# Fitting an antibody Fv to an S4 domain protein

An arginine projects from a strand of the target, an RNA-binding S4 domain-containing protein from Pseudomonadota. It offers both hydrogen-bond donors and a long packing surface, and the starting antibody's CDR-L3 uses both. All structures and effects on binding described here come from calculation rather than laboratory measurement.

Target: MRLDRFLCCARIVKTRGQAQDMAESGHVRIDGRAVNKAATPVRIGCVIAFATPGGYVRALRIAALPVRRGPSEEARACYDELIENARAPAPSVDAASARA

Starting Fv: VH: QVQLVQSGAEVKKPGSSVKVSCKASGGTFSSFSISWVRQAPGQGLEYLGYIQLGYGTARYNQKFKGRVTITADKSTSTAYMELSSLRSEDTAVYYCARIRYIRLNPGYGAYWGQGTMVTVSS VL: DVVMTQSPLSLPVTLGQPASISCRSSQSLVIFEGISLLYWFQQRPGQSPRRLIYKASDRDSGVPDRFSGSGSGTDFTLKISRVEAEDVGVYYCMQDLELPRTFGQGTKLEIK

In silico complex, binder last:
Amino acid sequence: MRLDRFLCCARIVKTRGQAQDMAESGHVRIDGRAVNKAATPVRIGCVIAFATPGGYVRALRIAALPVRRGPSEEARACYDELIENARAPAPSVDAASARA
Amino acid sequence: QVQLVQSGAEVKKPGSSVKVSCKASGGTFSSFSISWVRQAPGQGLEYLGYIQLGYGTARYNQKFKGRVTITADKSTSTAYMELSSLRSEDTAVYYCARIRYIRLNPGYGAYWGQGTMVTVSS
Amino acid sequence: DVVMTQSPLSLPVTLGQPASISCRSSQSLVIFEGISLLYWFQQRPGQSPRRLIYKASDRDSGVPDRFSGSGSGTDFTLKISRVEAEDVGVYYCMQDLELPRTFGQGTKLEIK
């Protein structure tokens, strides 16, 4: 499967044009190697890594090759996030945790 | 501060199943993945699998050939690991853990549950 | 599976002296510039494991600065600058690049 198609179908970016731009930027790594071609082949087990606009790195392991750009749940099933990002602490959860 | 509290020790017969619970607290449940790791007596650590709590997606070590099932209940902030077709080799302490690094909130560390001893004996 | 090999497996150390533990992976753990998916854990006697180091070199919150991690790619080192009595336990490296996640065999640190 093409890298740009994966990025779009897995909802990593919103449009196919954004996926091509990202894939051609030289800032995407596949299995640790920099790539710069939108047509770069990807397969199940490949690790795609890139920096976000916020400056942190995402690393995604491909778990399935999407056949279409489907709803968010379908897209999230196509990859595993290898670098977890915490959101801001949930301020009300501490009261519930006191019983654990 | 995330705390992981596991269910109590269990004694099981070969061929049966065990389901270990892991209650998470002190953070956004949907922001984390929970891993399951076991340790046989006097041995090292062995990875079973994990669940991504936000998406509900579970991934497994293929060594177990579908004998392990990892689930979560968001309403109770509890993850579960069920191991079926138990053998004596499955005797171990079973841990739930948050292992992966957290870059956006340095106050969130990695946390391990206290462990659940599962003894499989005839 | 990625094989993680630790050395030594048994490490007797005199109190106050440095300790060094090696971990080697069977393949590169680099996913992006400056990022290797390599972790170090400490398991004190009778306790659950505790994460010490993530991304090969970053200390977890509350981990004393006498612990340091270094290395990239396939070769990694955990160092303790001055061993204290509370450092007794087993130390594991772990990779999180390939499934299944795999651990080294463990290094048992003991006070001489």

Numbering is sequential along each chain. Antibody residues carry VH or VL, and unprefixed residues belong to the target. Each variant is built on, and compared with, the template, the best design so far.

## VH R98G + N105L + Y108I + VL F32T

VL Phe32 rests against Arg29, Ala49, Phe50 and Val57, while the VH residues make little or no contact. The combination is predicted to be neutral, and the template stands. In a shifted pose, VL Thr32 keeps Val57 and hydrogen-bonds to Arg29, perhaps offsetting the lost aromatic packing.

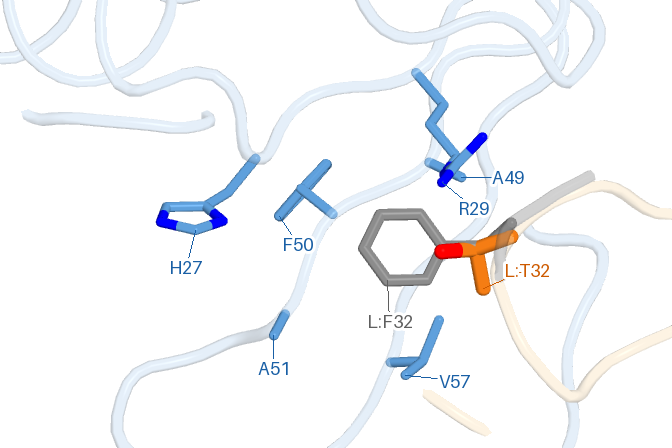
VL F32T (old side chain gray, new orange) is shown with target residues Arg29, Ala49, Phe50 and Val57 (blue). Throughout, dashed lines are the polar contacts of just the one model drawn; the description keeps to bonds found in a majority of the models.

## VH Y55H + VL I31F

VL Ile31 lies against Val47, and VH Tyr55 has no consistent partner. The prediction is strongly deleterious. No reliable binding geometry emerges, so contacts cannot explain the result, although a rigid ring might crowd the space beside Val47.

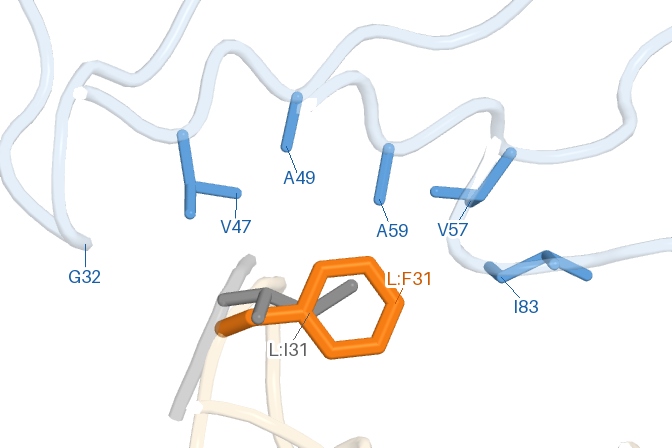
VL I31F is shown near Val47, Ala49 and Val57.

## VH G26H + VL I35V

VH Gly26 grazes Ser97, and VL Ile35 spans Val57 and Ile83. This pair is predicted to be neutral and is not kept. The shorter valine reaches only Val57, but the pose moves: VL Leu37 covers Ile83, and VH Arg100 and VH Tyr101 bond with Glu84, possibly compensating.

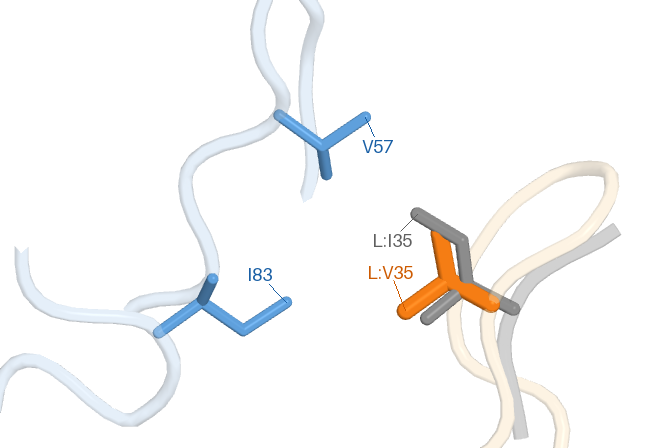
VL I35V appears beside Val57 and Ile83.

## VH F32Y + Y101F

VH Phe32 lacks a stable contact, whereas VH Tyr101, in CDR-H3, leans on Ile83. Predicted to be beneficial, this variant becomes the template. VH Phe101 now lies against Glu84 and hydrogen-bonds to it through its backbone, and VH Leu104 reaches Ala86. Better seating of CDR-H3 may be responsible, but neither replacement is isolated.

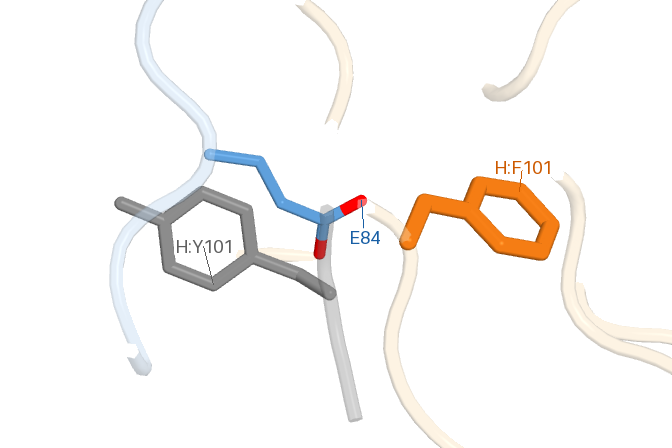
VH Y101F is shown with Glu84, the old binder overlaid on the new pose.

## VH I102T + VL V30L

VH Ile102 only brushes Glu84 and Asp94, as VL Val30 does Gly32. The computed effect is beneficial, and both replacements enter the template. The pose adjusts, placing VH Thr102 against Ala88 and moving VH Leu104 from Ala86 to Arg87. Hydrogen bonds link VH Asn105 to the Ala88 backbone and VH Tyr50 to Arg61. The smaller, more polar threonine may help CDR-H3 follow this target loop.

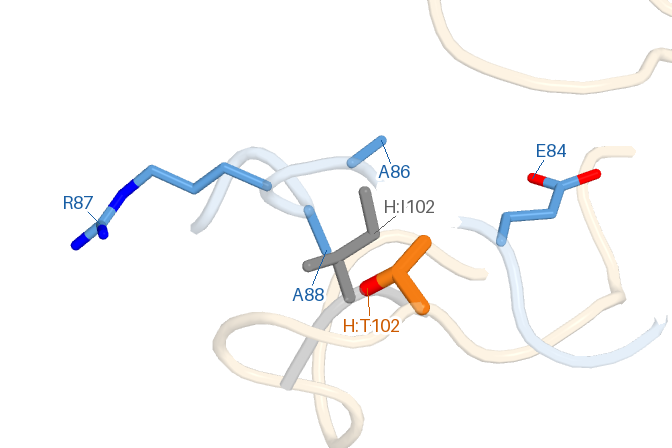
VH I102T appears with Glu84 and Ala88, the old binder overlaid on the new pose.

## VH S33T + F101Y

In the template, VH Ser33 hydrogen-bonds to Glu84, while VH Phe101 contacts Ile83 and pairs backbones with Glu84. Replacing both is predicted to be deleterious. VH Thr33 loses Glu84, and VH Tyr101 only skims Ile83 and Glu84. Threonine's extra methyl may disturb a closely fitted polar contact.

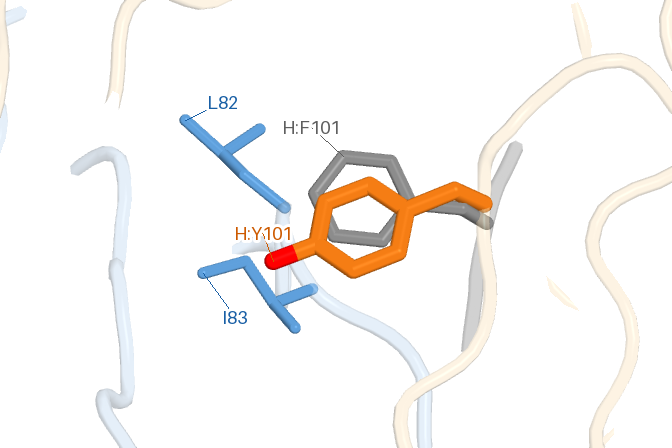
VH F101Y is shown beside Leu82 and Ile83.

## VH F101Y + VL L99F

The same tyrosine now accompanies replacement of VL Leu99, which lies along Arg61. A strongly deleterious effect is predicted. VL Phe99 finds no lasting partner, the pose shifts, and VH Ser33 and VH Tyr50 lose their bonds to Glu84 and Arg61, respectively. A ring may fit beside Arg61 less well than leucine.

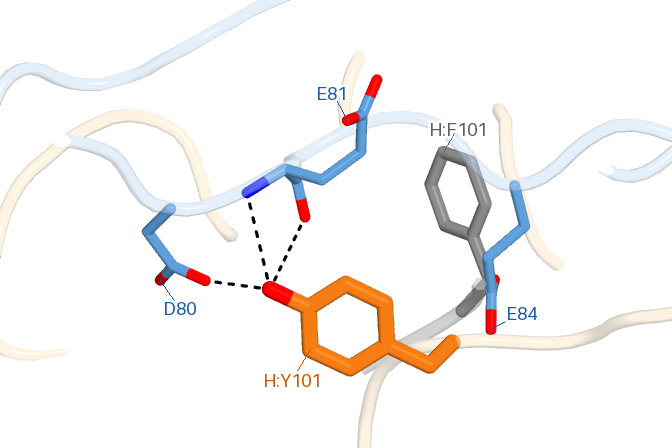
VH F101Y appears with Asp80, Glu81 and Glu84, the old binder overlaid on the new pose.

## VH S31N + T102P

VH Ser31 lightly touches Glu84 and Ala86, and VH Thr102 sits against Ala88. The variant is predicted to be deleterious. Neither new residue holds a contact in the altered pose, although VL Asp96 gains a salt bridge to Arg61. Proline's constrained backbone may reshape CDR-H3.

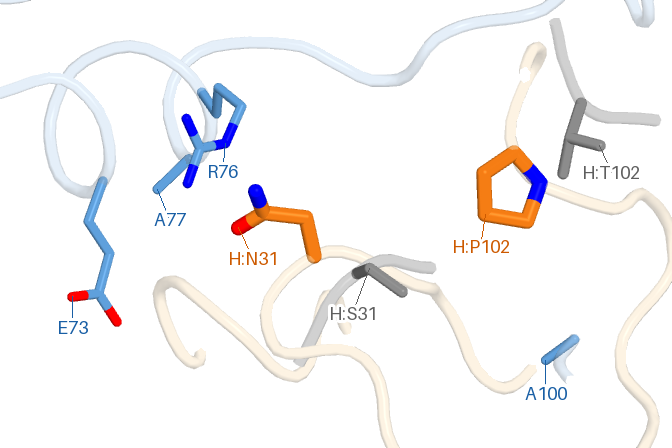
VH S31N + T102P is shown with Glu73, Arg76 and Ala77, the old binder overlaid on the new pose.

## VH L104Y + VL I35W

VH Leu104 contacts Arg87 and pairs backbones with Ala88, while VL Ile35 meets Val57. Enlarging both is predicted to be deleterious. The tyrosine adds Asn85 and the tryptophan Ile83, but Ala88 loses that backbone bond and its packing with VH Asn105. The added surface apparently fails to repay these losses.

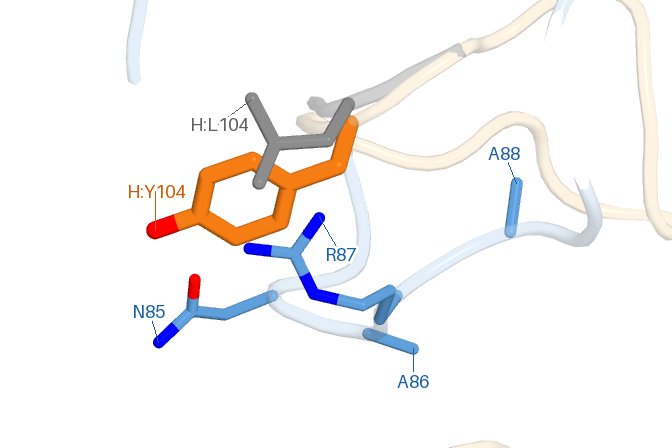
VH L104Y appears alongside Asn85, Arg87 and Ala88.

## VH Y55M + T102A

VH Tyr55 rests on Arg76 in a target helix, and VH Thr102 on Ala88. The modelled effect is deleterious. Methionine retains Arg76 and adds Glu73, while alanine moves to Ala86. The shifted pose sacrifices hydrogen bonds to Arg61 and Ala88, which probably outweighs the new packing.

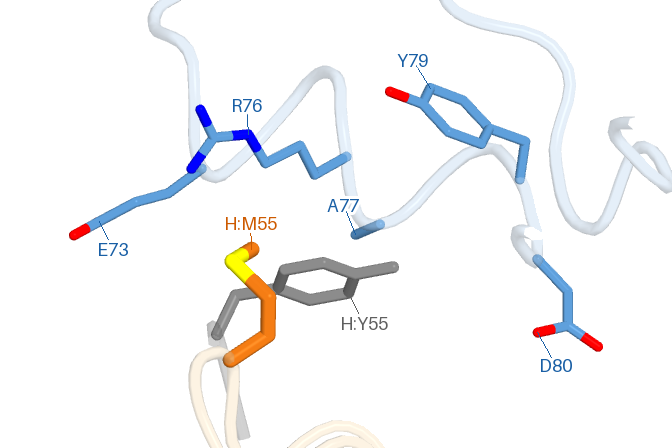
VH Y55M is shown with Glu73, Arg76 and Asp80.

## VH R100N + L104M + VL E33Y + L37M

VH Arg100 bonds to the Glu81 backbone and contacts Leu82 and Glu84, and VH Leu104 engages Arg87 and Ala88. VL Glu33 forms a salt bridge with Arg29, and VL Leu37 meets Leu82. Together the replacements are predicted to be strongly deleterious. The pose moves, and although VL Met37 adds Ile83, VH Asn100 keeps only Leu82 while VH Met104 and VL Tyr33 disengage. Losing several anchors at once is the likely cause.

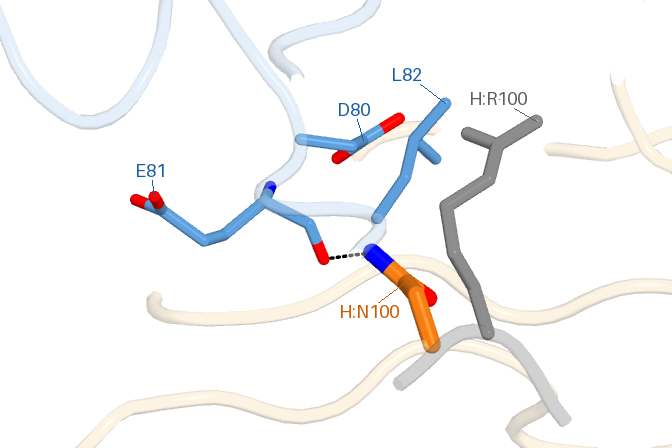
VH R100N appears with Asp80, Glu81 and Leu82, the old binder overlaid on the new pose.

## VH F101Y + VL L99Y

VH Phe101 engages Ile83 and Glu84, and VL Leu99 flanks Arg61. Tyrosine at both positions is predicted to be deleterious. VH Tyr101 preserves its predecessor's contacts, but VL Tyr99 scarcely reaches Arg61, which also loses its bond to VH Tyr50. This again suggests that a ring suits VL position 99 poorly.

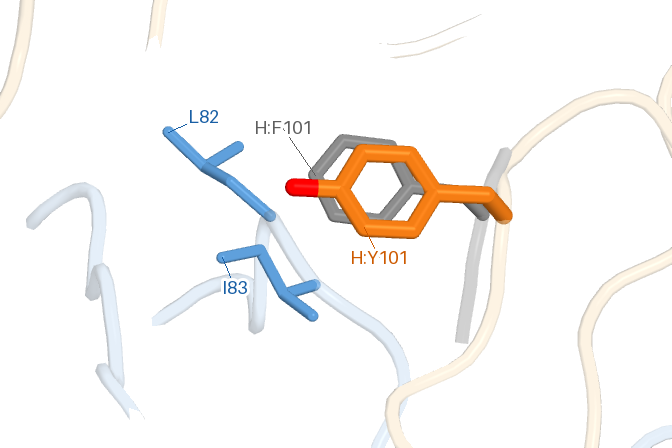
VH F101Y is drawn next to Leu82 and Ile83.

## VH Y32G + VL L37M

VH Tyr32 grazes Glu84, and VL Leu37 lies against Leu82. The predicted outcome is deleterious. Methionine keeps Leu82, yet VH Tyr50 loses its bond to Arg61, and VH Arg59 loses contacts with Ala77 and Asp80. Glycine may remove internal support for the VH loops.

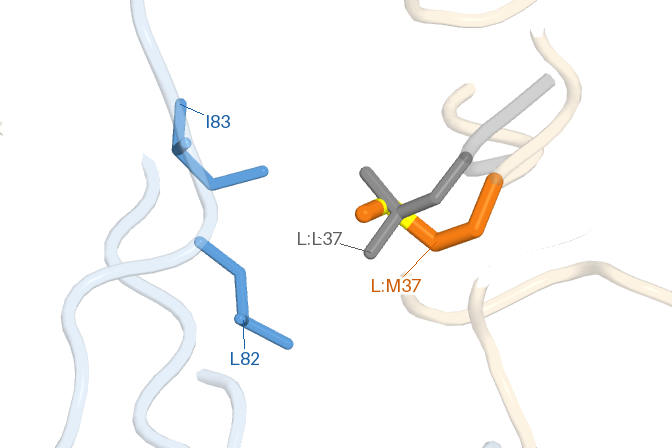
VL L37M is shown with Leu82 and Ile83.

## VH S33T + T102P + R103G + VL L99F

VH Arg103 contacts Tyr56 and hydrogen-bonds to Asn85 and the Glu84 backbone. VH Ser33, VH Thr102 and VL Leu99 engage Glu84, Ala88 and Arg61, respectively. The set is predicted to be strongly deleterious. In the displaced pose, the new residues make glancing contacts at most. Adjacent proline and glycine may undo the backbone pairing, although the other replacements could contribute.

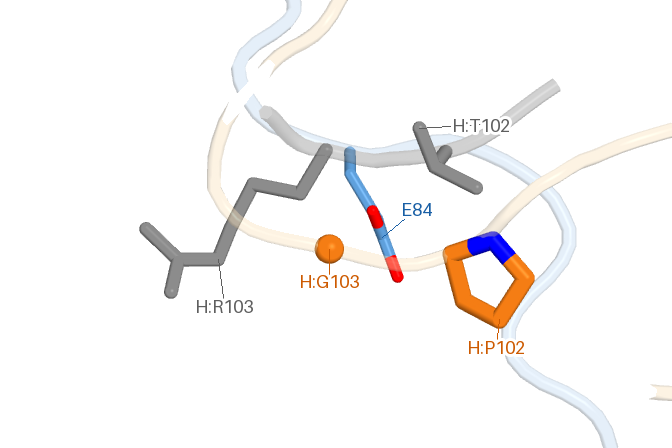
VH T102P + R103G appears with Glu84, the old binder overlaid on the new pose.

## VH S31N + F101Y + VL E33P + L97T

VH Ser31 skims Glu84 and Ala86, and VH Phe101 engages Ile83 and Glu84. VL Glu33 pairs with Arg29, while VL Leu97 contacts Val47 and bonds to Arg61 through its backbone. The combination is predicted to be beneficial and becomes the template. VL Pro33 trades the salt bridge for packing on Arg29, VL Thr97 and VH Tyr101 keep the backbone bonds, and VH Asn31 stays peripheral. VH Thr102 leaves Ala88 to hydrogen-bond with the Ala86 backbone, which may help, but no single replacement can be credited.

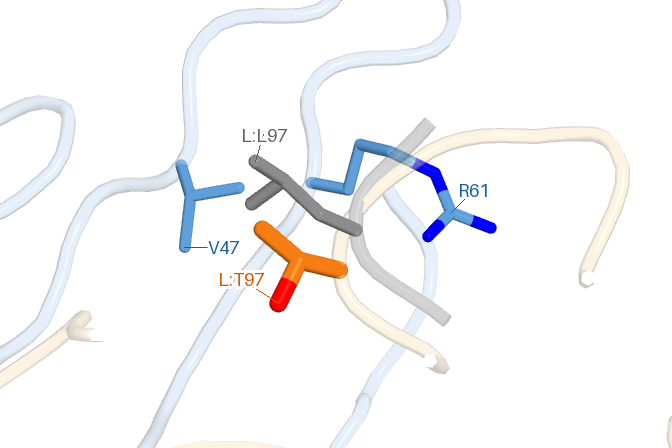
VL L97T is shown with Val47 and Arg61.

## VH T57V + R103A

VH Thr57 has no regular partner, whereas VH Arg103 engages Tyr56, Glu84 and Asn85. The prediction is neutral, leaving the template unchanged. VH Ala103 gives up Asn85 but retains Tyr56 and the Glu84 backbone bond, suggesting that the main chain matters more here than the charge.

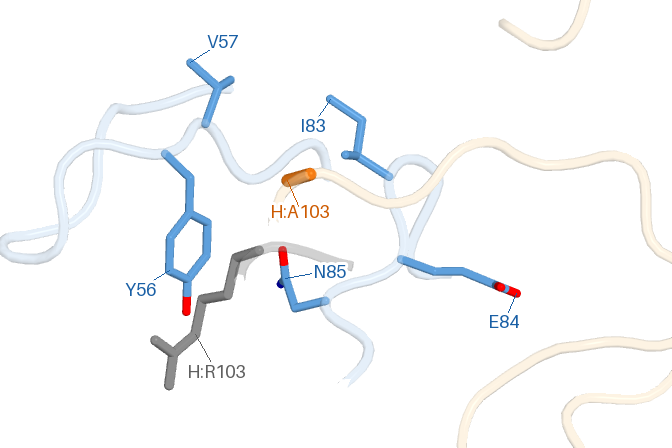
VH R103A appears with Tyr56, Glu84 and Asn85.

## What this target wants from a binder

The best design carries VH S31N + F32Y + I102T + VL V30L + E33P + L97T, with VH position 101 back at tyrosine. Relative to the start, this set is predicted to be strongly beneficial, and the interface is modelled with confidence.

Final Fv: VH: QVQLVQSGAEVKKPGSSVKVSCKASGGTFSNYSISWVRQAPGQGLEYLGYIQLGYGTARYNQKFKGRVTITADKSTSTAYMELSSLRSEDTAVYYCARIRYTRLNPGYGAYWGQGTMVTVSS VL: DVVMTQSPLSLPVTLGQPASISCRSSQSLLIFPGISLLYWFQQRPGQSPRRLIYKASDRDSGVPDRFSGSGSGTDFTLKISRVEAEDVGVYYCMQDTELPRTFGQGTKLEIK

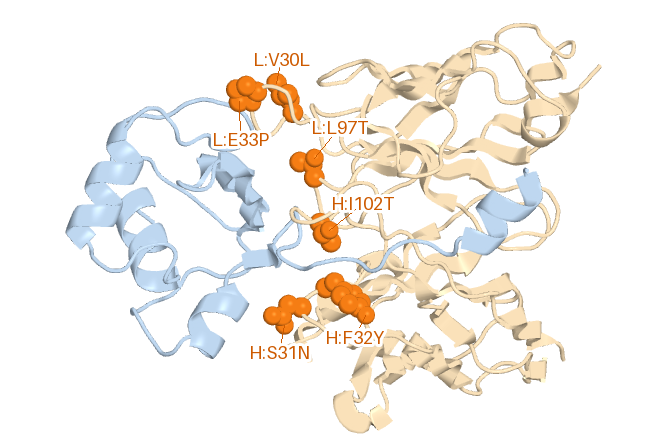
The final complex shows the target in pale blue and the binder in pale orange, with side chains that differ from the start as orange spheres.

The predictions favor a CDR-H3 that follows the target loop from Leu82 to Pro91, with VH positions 101 and 103 bonded to the Glu84 backbone. Either phenylalanine or tyrosine can cover Ile83 from VH 101, and alanine appears tolerable at VH 103. Around them, the favored residues are arginine at VH 100, a small polar threonine at VH 102, leucine at VH 104 and, facing Glu84, serine at VH 33.

On the target's strands, Arg61 is held by VL Leu99, the VL 97 backbone and VH Tyr50, while Asp80 pairs with VH Arg59. Hydrophobic CDR-L1 side chains cover Val47, Val57 and nearby Leu82.

The predictions disfavor variants with rings at VL 31 or VL 99, threonine at VH 33, glycine at VH 32 or proline at VH 102. Because every replacement comes with others, these preferences remain inferences, but they suggest that preserving the hydrogen bonds around Arg61 and Glu84 is worth more than adding bulk.